# Mutating an antibody Fv against a helix-turn-helix domain

The starting design was a 228-residue antibody Fv directed at a helix-turn-helix domain protein from Planctomycetota.

Target sequence: MPKLSQYLTIKEAAEYLGVSQNTLRNWGRDQKIPMHRNPINGYRLFRKSDLDEILNATGQPVTAKYGTKPR

Starting design: VH: EVQLQQSGVELVRAGSSVKMSCKASGYTFTDDSINWVKQRPGQGLEWIGYNYPGDGSTTYNEKFKGKTTLTVDKSSNTAYMQLRSLTSEDSAVYFCARTSEDPAIDAMDYWGQGTTLTVSS VL: DIQMTQIPSSLSASLGDRVSISCRASQDIEGDVNWYQQKPDGTIKLLIYFNKFLLSGVPSRFSGSGSGTDYSLTISNLEQEDIATYFCQQDFTSALTFGGGTKLEIK

A model of the two together, with the target as the first chain:
Amino acid sequence: MPKLSQYLTIKEAAEYLGVSQNTLRNWGRDQKIPMHRNPINGYRLFRKSDLDEILNATGQPVTAKYGTKPR
Amino acid sequence: EVQLQQSGVELVRAGSSVKMSCKASGYTFTDDSINWVKQRPGQGLEWIGYNYPGDGSTTYNEKFKGKTTLTVDKSSNTAYMQLRSLTSEDSAVYFCARTSEDPAIDAMDYWGQGTTLTVSS
Amino acid sequence: DIQMTQIPSSLSASLGDRVSISCRASQDIEGDVNWYQQKPDGTIKLLIYFNKFLLSGVPSRFSGSGSGTDYSLTISNLEQEDIATYFCQQDFTSALTFGGGTKLEIK
């Protein structure tokens, strides 16, 4: 069973990728990245391994200080 | 208190343009999206698009992309919608609505009172 | 685009009744449905987000349920103030769409 410690909230995931929360939400809605919900509180969640795959695919990590992405 | 105050009733001639406003207060304007929603008399709701003031982006429903321009003025916490080439099909009530940045809600939690547009020949 | 079909389009009920409004999506939306109330004066407010979570201040007689493509809003113990039109809306995709609405009347 996956544990919640393997997931980031939308705020945490956006900071991790260096993009806005709005950008990340749209990526999830556009099925560019798996987007989940915590069944207890309804929070949007992202699996850290899926975020790491995005970073690896770009060949360069995107940090919060340098993150700007098209939607 | 979150409030979205919309501009008043508009009566305009067909073929012209109109620009209506939605002034936000009670929250950080750059944190949340402002959506625009159309309702013709006796009909349901149609999503037009939104601005995200935080990064200046705009997303349109493809149906409205050639009809509307959505802008924001961060200095006055105001969102604007311009409709061009007006026809009777554009006569409707137009709402602005905030999408909450709350990680759970992620829905249009506060709505303006609506702006009624009547397009005359 | 995801089509949201609401049934019924109108509904007449008595005070104290329990009513349910159905919303069917044209594809699985994984519970990404919100419910809105439009009062007769035209004002709109959010009632329920993510299928089953009540917005703070919404009476507990409102509830949401369903999964997959089939969702419903239930109002128990109807009150006069519940006279309104109710809309479902999906946000599973970025092309947001609403159901056609259900007008609730108290007879």
């Amino acid at each position: 069973m996956p544990k919640l410690s393997q997931y980031l909230t939308i705020k945490e995931a956006a900071e991790y990728l260096g993009v806005s929360q709005n950008t990340l939400r749209n990526w999830g809605r556009d099925q560019k990245i798996p987007m989940h919900r915590n069944p207890i509180n309804g929070y949007r969640l992202f699996r850290k391994s899926d975020l790491d795959e995005i970073l690896n695919a770009t060949g360069q990590p995107v940090t919060a200080k340098y993150g700007t992405k098209p939607r | 208190e979150v409030q979205l105050q919309q501009s008043g009733v508009e009566l305009v001639r067909a073929g012209s343009s109109v620009k209506m406003s939605c002034k936000a207060s009670g929250y950080t304007f750059t944190d949340d999206s402002i959506n625009w929603v159309k309702q013709r008399p006796g009909q349901g709701l149609e999503w037009i698009g939104y601005n995200y003031p935080g990064d200046g982006s705009t997303t349109y429903n493809e149906k409205f992309k050639g009809k509307t321009t959505l802008t924001v003025d961060k200095s006055s916490n105001t969102a604007y919608m311009q409709l061009r080439s007006l026809t009777s099909e554009d006569s409707a009530v137009y709402f602005c609505a905030r999408t909450s940045e709350d990680p759970a809600i992620d829905a249009m939690d506060y709505w303006g009172q609506g702006t009624t547009l009547t397009v005359s020949s | 685009d995801i089509q949201m079909t609401q049934i019924p389009s109108s509904l007449s009920a008595s005070l104290g009744d329990r009513v349910s409004i159905s919303c069917r999506a044209s594809q699985d939306i994984e519970g990404d449905v919100n419910w809105y109330q439009q009062k007769p004066d035209g004002t709109i407010k959010l009632l329920i987000y993510f299928n089953k979570f009540l917005l703070s201040g919404v009476p507990s007689r409102f509830s949401g349920s369903g999964s997959g493509t089939d969702y419903s809003l239930t109002i128990s113990n109807l009150e006069q103030e519940d006279i309104a039109t109710y809309f479902c809306q999906q946000d599973f995709t970025s092309a947001l769409t609403f159901g056609g609405g259900t007008k609730l009347e108290i007879k």

All structures and binding outcomes described here were computed, not measured. Numbering runs sequentially along each chain, rather than by an antibody scheme. Binder residues are marked VH or VL, and unmarked residues belong to the target.

In the starting model, CDR-H3 lay against the target's strands, with VH P103 and VH A104 resting on Y43. VH D106 formed salt bridges with helical R25 and R29 and strand residue R44, while VL D91 paired with R29 and R44, and VL D32 with R37. CDR-H2 met the target around S20, N22 and N26, and CDR-L2 covered R37 and the I40–G42 turn.

Each step mutated the best design so far, called the parent.

## Step 1. VH A104G + VL D32S

This pair of mutations was predicted to outperform the starting design. In CDR-H3, VH A104 had packed against Y43 and hydrogen-bonded to R37 through its backbone; glycine instead made a backbone-to-backbone hydrogen bond with R44. In CDR-L1, the serine gave up the R37 salt bridge and found no lasting partner, while elsewhere VH D31 gained a salt bridge to K11.

Glycine's flexibility may have helped the loop settle against the strand, although the mutations were not tested separately. Both were carried forward.

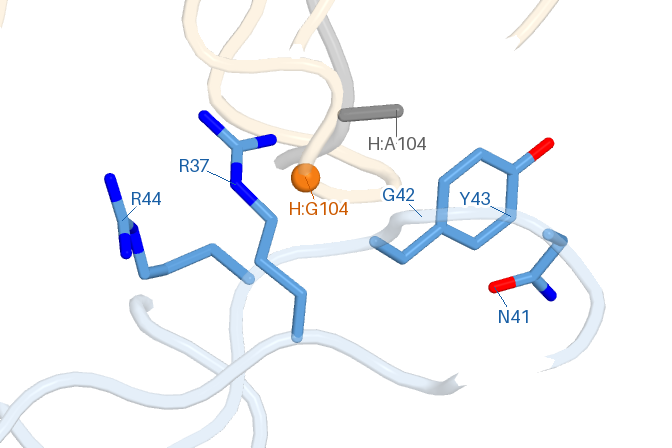
VH A104G near target R37, Y43 and R44, with the old side chain in gray, the new one in orange and target residues in blue. Throughout, dashed lines are the polar contacts of just the one model drawn; the text counts only contacts that most of the models share.

## Step 2. VH Y52F + VH S57D + VL S94T

Predicted target engagement improved relative to the parent. In CDR-H2, removing the hydroxyl from VH Y52 left the ring against Q21 and N22 but no longer against S20. VH D57 replaced the serine's hydrogen bond to N22 with packing there and a hydrogen bond to T23. VL T94, in CDR-L3, only grazed the target, as the serine had.

A better fit to this polar helix end was a plausible cause, but no single mutation could be credited. This design became the parent.

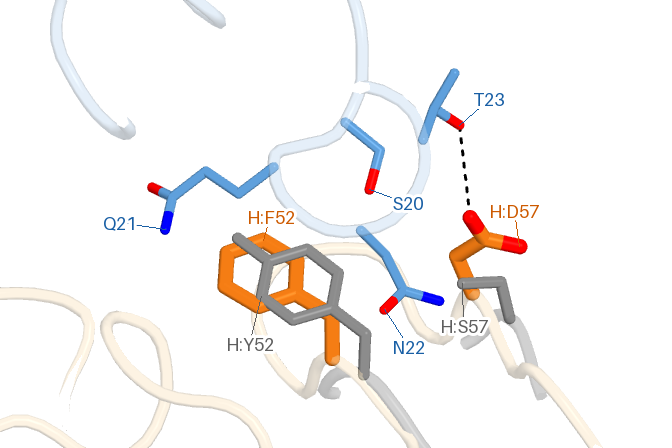
VH Y52F and VH S57D beside target S20, Q21, N22 and T23.

## Step 3. VH P103R + VH G104A

These mutations yielded a binder predicted to grip the target far less firmly than the parent. VH R103 still packed on Y43 and added a hydrogen bond to it, and VH A104 kept the backbone bond to R44. However, VH D31 and VH E101 lost hydrogen bonds to Q21, and VH D57 lost its bond to T23.

Replacing both proline and glycine probably altered the loop's preferred shape, and arginine brought positive charge toward an already basic surface. The parent was kept.

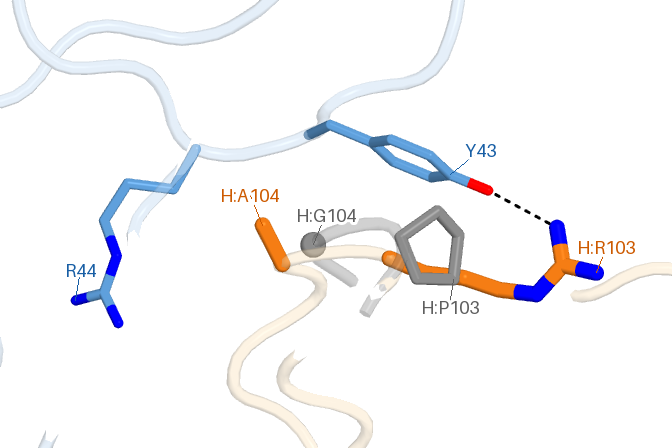
VH P103R and VH G104A with target Y43 and R44.

## Step 4. VH I105L + VL Y49F + VL D91Q

This set was predicted to underperform the parent. VH L105 preserved the isoleucine's packing on Y43 and backbone bond to R37. Framework residue VL F49 stayed on G42 but lacked the hydroxyl that had bonded to the N41 backbone. In CDR-L3, VL Q91 reduced the R29 salt bridge to a hydrogen bond. Either polar loss could have contributed, and the set was dropped.

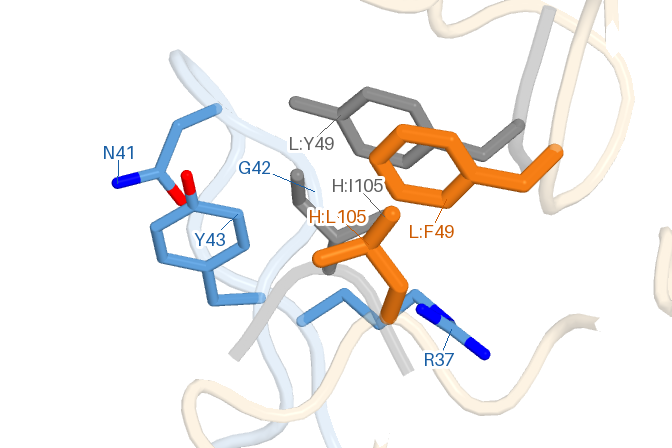
VH I105L and VL Y49F near target R37, N41, G42 and Y43.

## Step 5. VH T99S + VH P103L + VH D106E

Modelled engagement fell sharply relative to the parent. VH S99 lost the threonine's marginal contact with R25, while VH L103 packed on Y43 as proline had. VH E106 kept the salt bridges to R29 and R44 but not to R25, and VH I105 lost its backbone bond to R37.

Conserving the charge was not enough in this combination, perhaps because glutamate reached too far or the loop needed its proline. None of the mutations was retained.

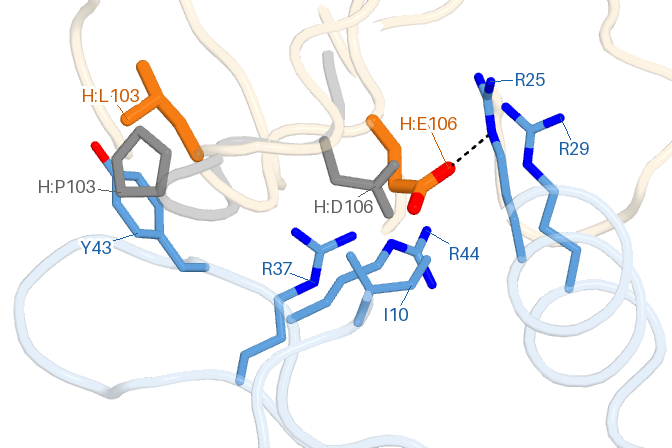
VH P103L and VH D106E among target R25, R29, Y43 and R44.

## Step 6. VL D91N

This mutation gave a binder with a weaker predicted grip than the parent. The aspartate had held R29 through a salt bridge and a backbone hydrogen bond, whereas asparagine scarcely reached it. Contacts around CDR-H2 also shifted.

Because the two side chains are similar in size, the comparison suggested that negative charge mattered here, consistent with the glutamine in step 4. The aspartate stayed.

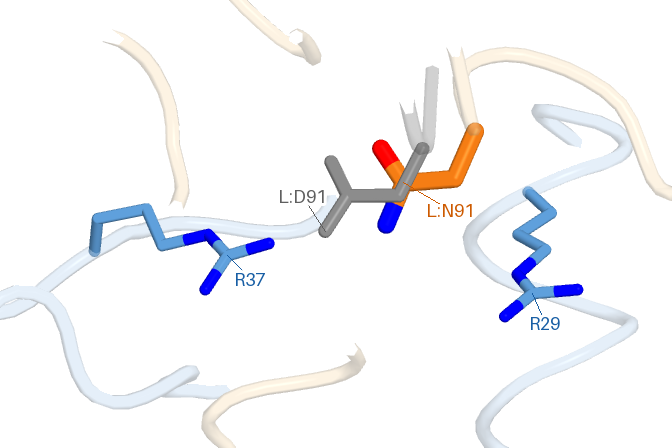
VL D91N near target R29 and R37.

## Step 7. VH D106A + VL D91L

The pair was predicted to perform far below the parent. The model could not place the binder reliably, so no new contacts could be read. Both original aspartates had faced the cluster formed by R25, R29 and R44, and nonpolar replacements presumably left that charge without partners. The parent stood.

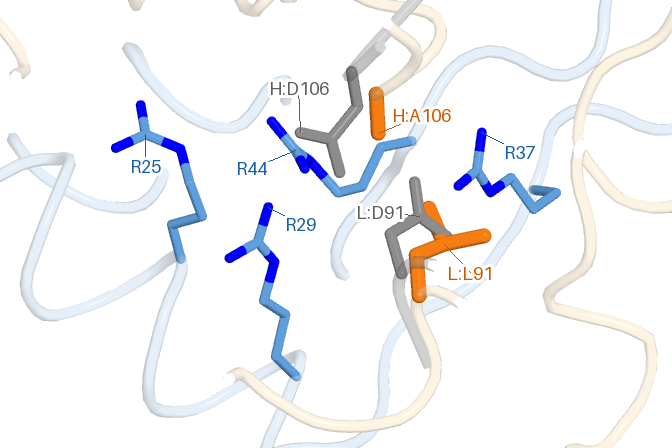
VH D106A and VL D91L, shown with target R25, R29, R37 and R44.

## Step 8. VH D106Y + VL S94T site: T94N

With VH D106Y + VL T94N, computed engagement was greatly reduced from the parent's. The tyrosine packed against I10, R25 and R44 in place of the aspartate's salt bridges. VL N94 hydrogen-bonded to N26 and R29, which threonine had only brushed. These additions apparently could not make up for the missing charge pairing, and the pair was discarded.

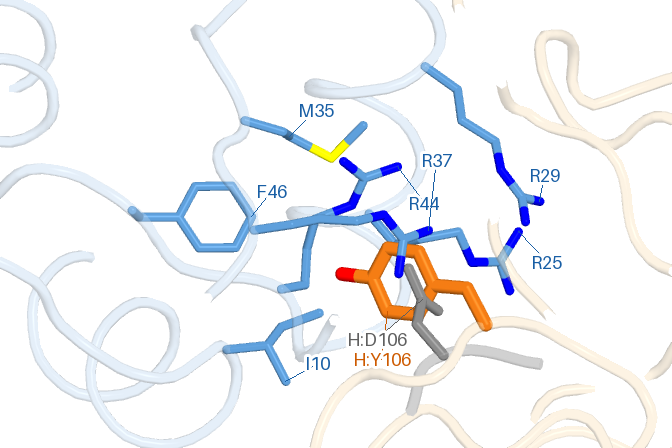
VH D106Y with target I10, R25, R29 and R44.

## Step 9. VH G104Y

The resulting binder was expected to hold the target less firmly than the parent. Tyrosine kept the backbone bond to R44 and added packing against I10, R44 and F46. Farther away, VH D31 lost its contacts with K11 and Q21, and VH F52 no longer packed on N22. Accommodating the ring may have displaced the neighboring loops, so filling this space brought no net benefit. Glycine was kept.

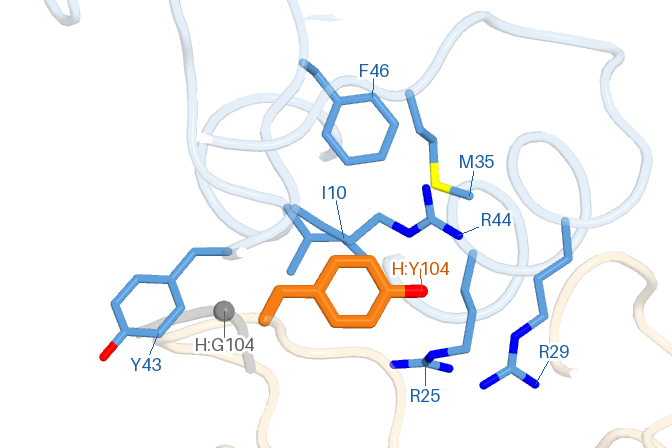
VH G104Y beside target I10, R44 and F46.

## Step 10. VH G104A + VL F50P + VL D91S

This set was predicted to fall far short of the parent, and it produced no dependable bound arrangement. The mutations altered the glycine paired with R44, removed the CDR-L2 ring resting on R37 and took away an acidic partner of R29. Their separate costs could not be resolved, and the parent was unchanged.

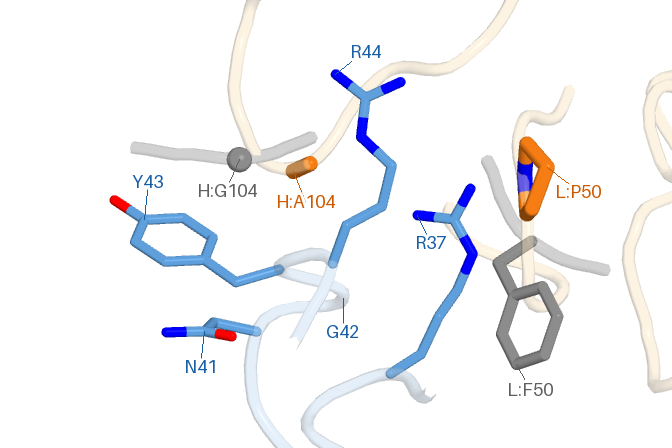
VH G104A and VL F50P, shown with target R37, G42, Y43 and R44.

## Step 11. VH T58V

Predicted engagement was comparable to the parent's. Threonine and valine, which have similar shapes, both made only glancing contact with N22, so the hydroxyl at this CDR-H2 position seemed to contribute little. The mutation was not adopted.

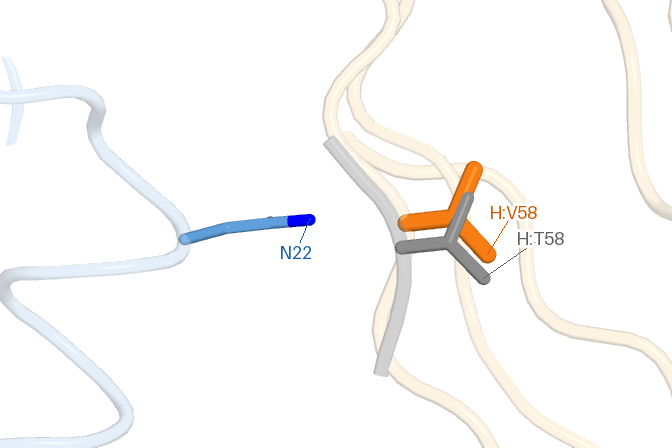
VH T58V near target N22.

## Step 12. VH D106S + VL D91N

These mutations produced a binder with a much weaker predicted grip than the parent. VH S106 offered a hydrogen bond to R44 in place of the salt bridges, and VL N91 again hardly met R29. The drop was larger than for VL D91N alone, implying an additional cost from losing VH D106. Both aspartates stayed.

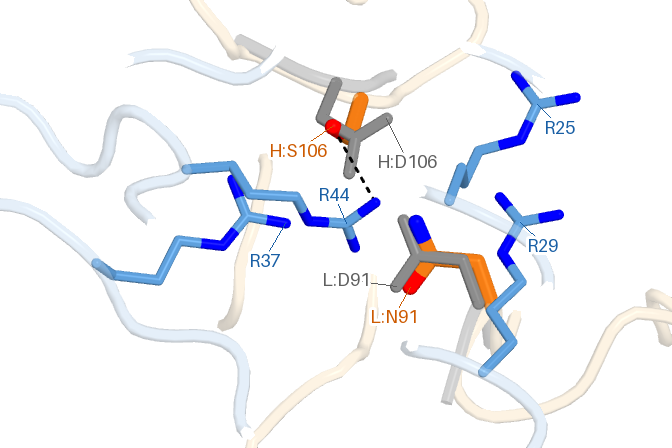
VH D106S and VL D91N near target R25, R29 and R44.

## Step 13. VH E101F

This CDR-H3 mutation was predicted to outperform the parent. The glutamate had packed on I10 and R25, hydrogen-bonded to Q21 and formed a salt bridge with R25. Phenylalanine gave up those polar bonds and packed across I10, Q21, N22 and R25. VH Y50 and VH D57 gained hydrogen bonds to N22.

The ring probably suited the nonpolar surface of I10 and the hydrocarbon portions of its neighbors, while VH D106 still supplied a countercharge for R25. This design became the parent.

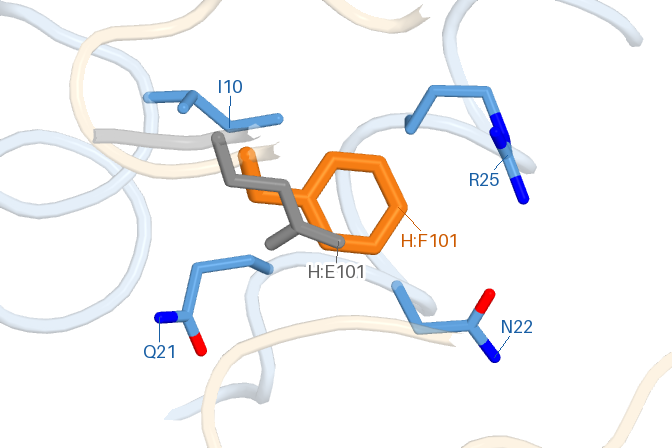
VH E101F against target I10, Q21, N22 and R25.

## Step 14. VH F101E + VH G104A

Modelled engagement dropped steeply relative to the new parent. The restored glutamate made only faint contact with Q21 and R25, and alanine packed on Y43 without the backbone bond to R44. VH D102 also lost its salt bridge to K11.

The same glutamate had been well engaged when VH position 104 was glycine, which suggested that alanine had repositioned the loop. Neither reversion was kept.

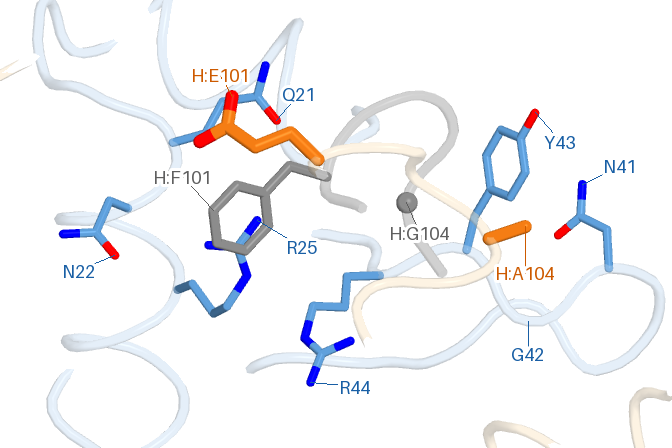
VH F101E and VH G104A near target Q21, R25, Y43 and R44.

## Step 15. VH G104M

This mutation yielded a binder predicted to grip less firmly than the parent. Methionine retained the backbone bond to R44 and packed on I10, R25 and R44, but the VH D102 salt bridge to K11 and the VH I105 bond to R37 disappeared. As with tyrosine, local packing seemed to come at the expense of contacts elsewhere. Glycine remained.

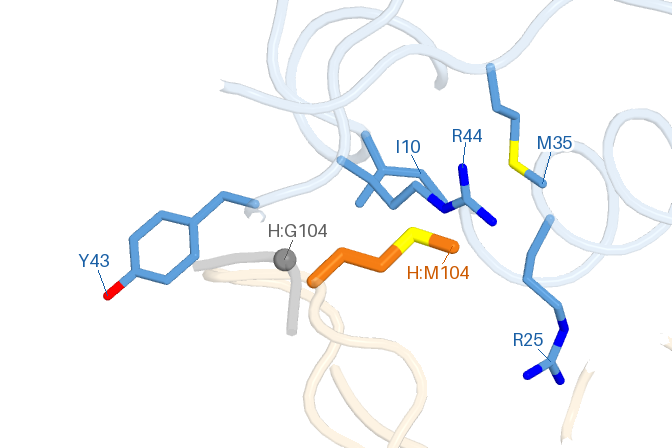
VH G104M beside target I10, R25 and R44.

## The best design

The design from step 13 was best overall, with a confidently modelled interface and far better predicted binding than the start. It carried VH Y52F + S57D + E101F + A104G and VL D32S + S94T.

Final design: VH: EVQLQQSGVELVRAGSSVKMSCKASGYTFTDDSINWVKQRPGQGLEWIGYNFPGDGDTTYNEKFKGKTTLTVDKSSNTAYMQLRSLTSEDSAVYFCARTSFDPGIDAMDYWGQGTTLTVSS VL: DIQMTQIPSSLSASLGDRVSISCRASQDIEGSVNWYQQKPDGTIKLLIYFNKFLLSGVPSRFSGSGSGTDYSLTISNLEQEDIATYFCQQDFTTALTFGGGTKLEIK

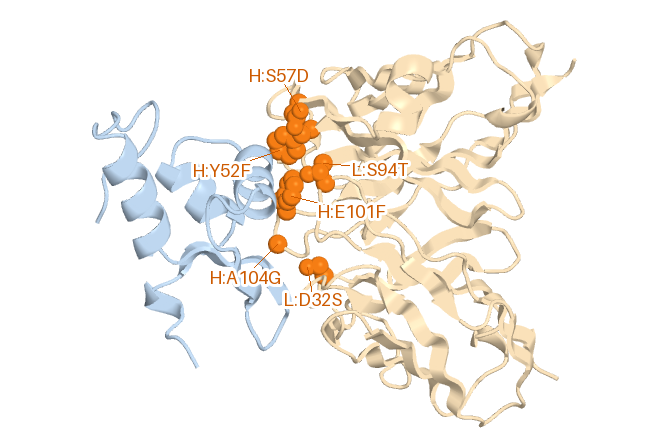
The whole final complex, with the target in pale blue, the binder in pale orange and side chains that differ from the start as orange spheres.

## What the predictions favored

The predictions favored acidic side chains facing the target's arginine cluster: VH D106 toward R25 and R44, and VL D91 near R29, although the latter kept only its backbone bond in the final model. An aromatic ring at VH position 101 was preferred over glutamate on the patch between I10 and R25, with VH D102 pairing with K11 alongside.

Against the strands, the best design used glycine at VH position 104 to meet the R44 backbone, flanked by VH P103 and VH I105 on Y43. Aromatic VL Y49, VL F50 and VL F53 covered R37 and the adjoining turn. Around S20 and N22, VH F52 supplied packing, while VH Y50, VH D55 and VH D57 supplied hydrogen bonds.

The predictions argued against neutralizing VH D106 or VL D91, and against putting a side chain at VH position 104, even one that added contacts. Replacing VH P103 also fared poorly, though it was only tried alongside other mutations.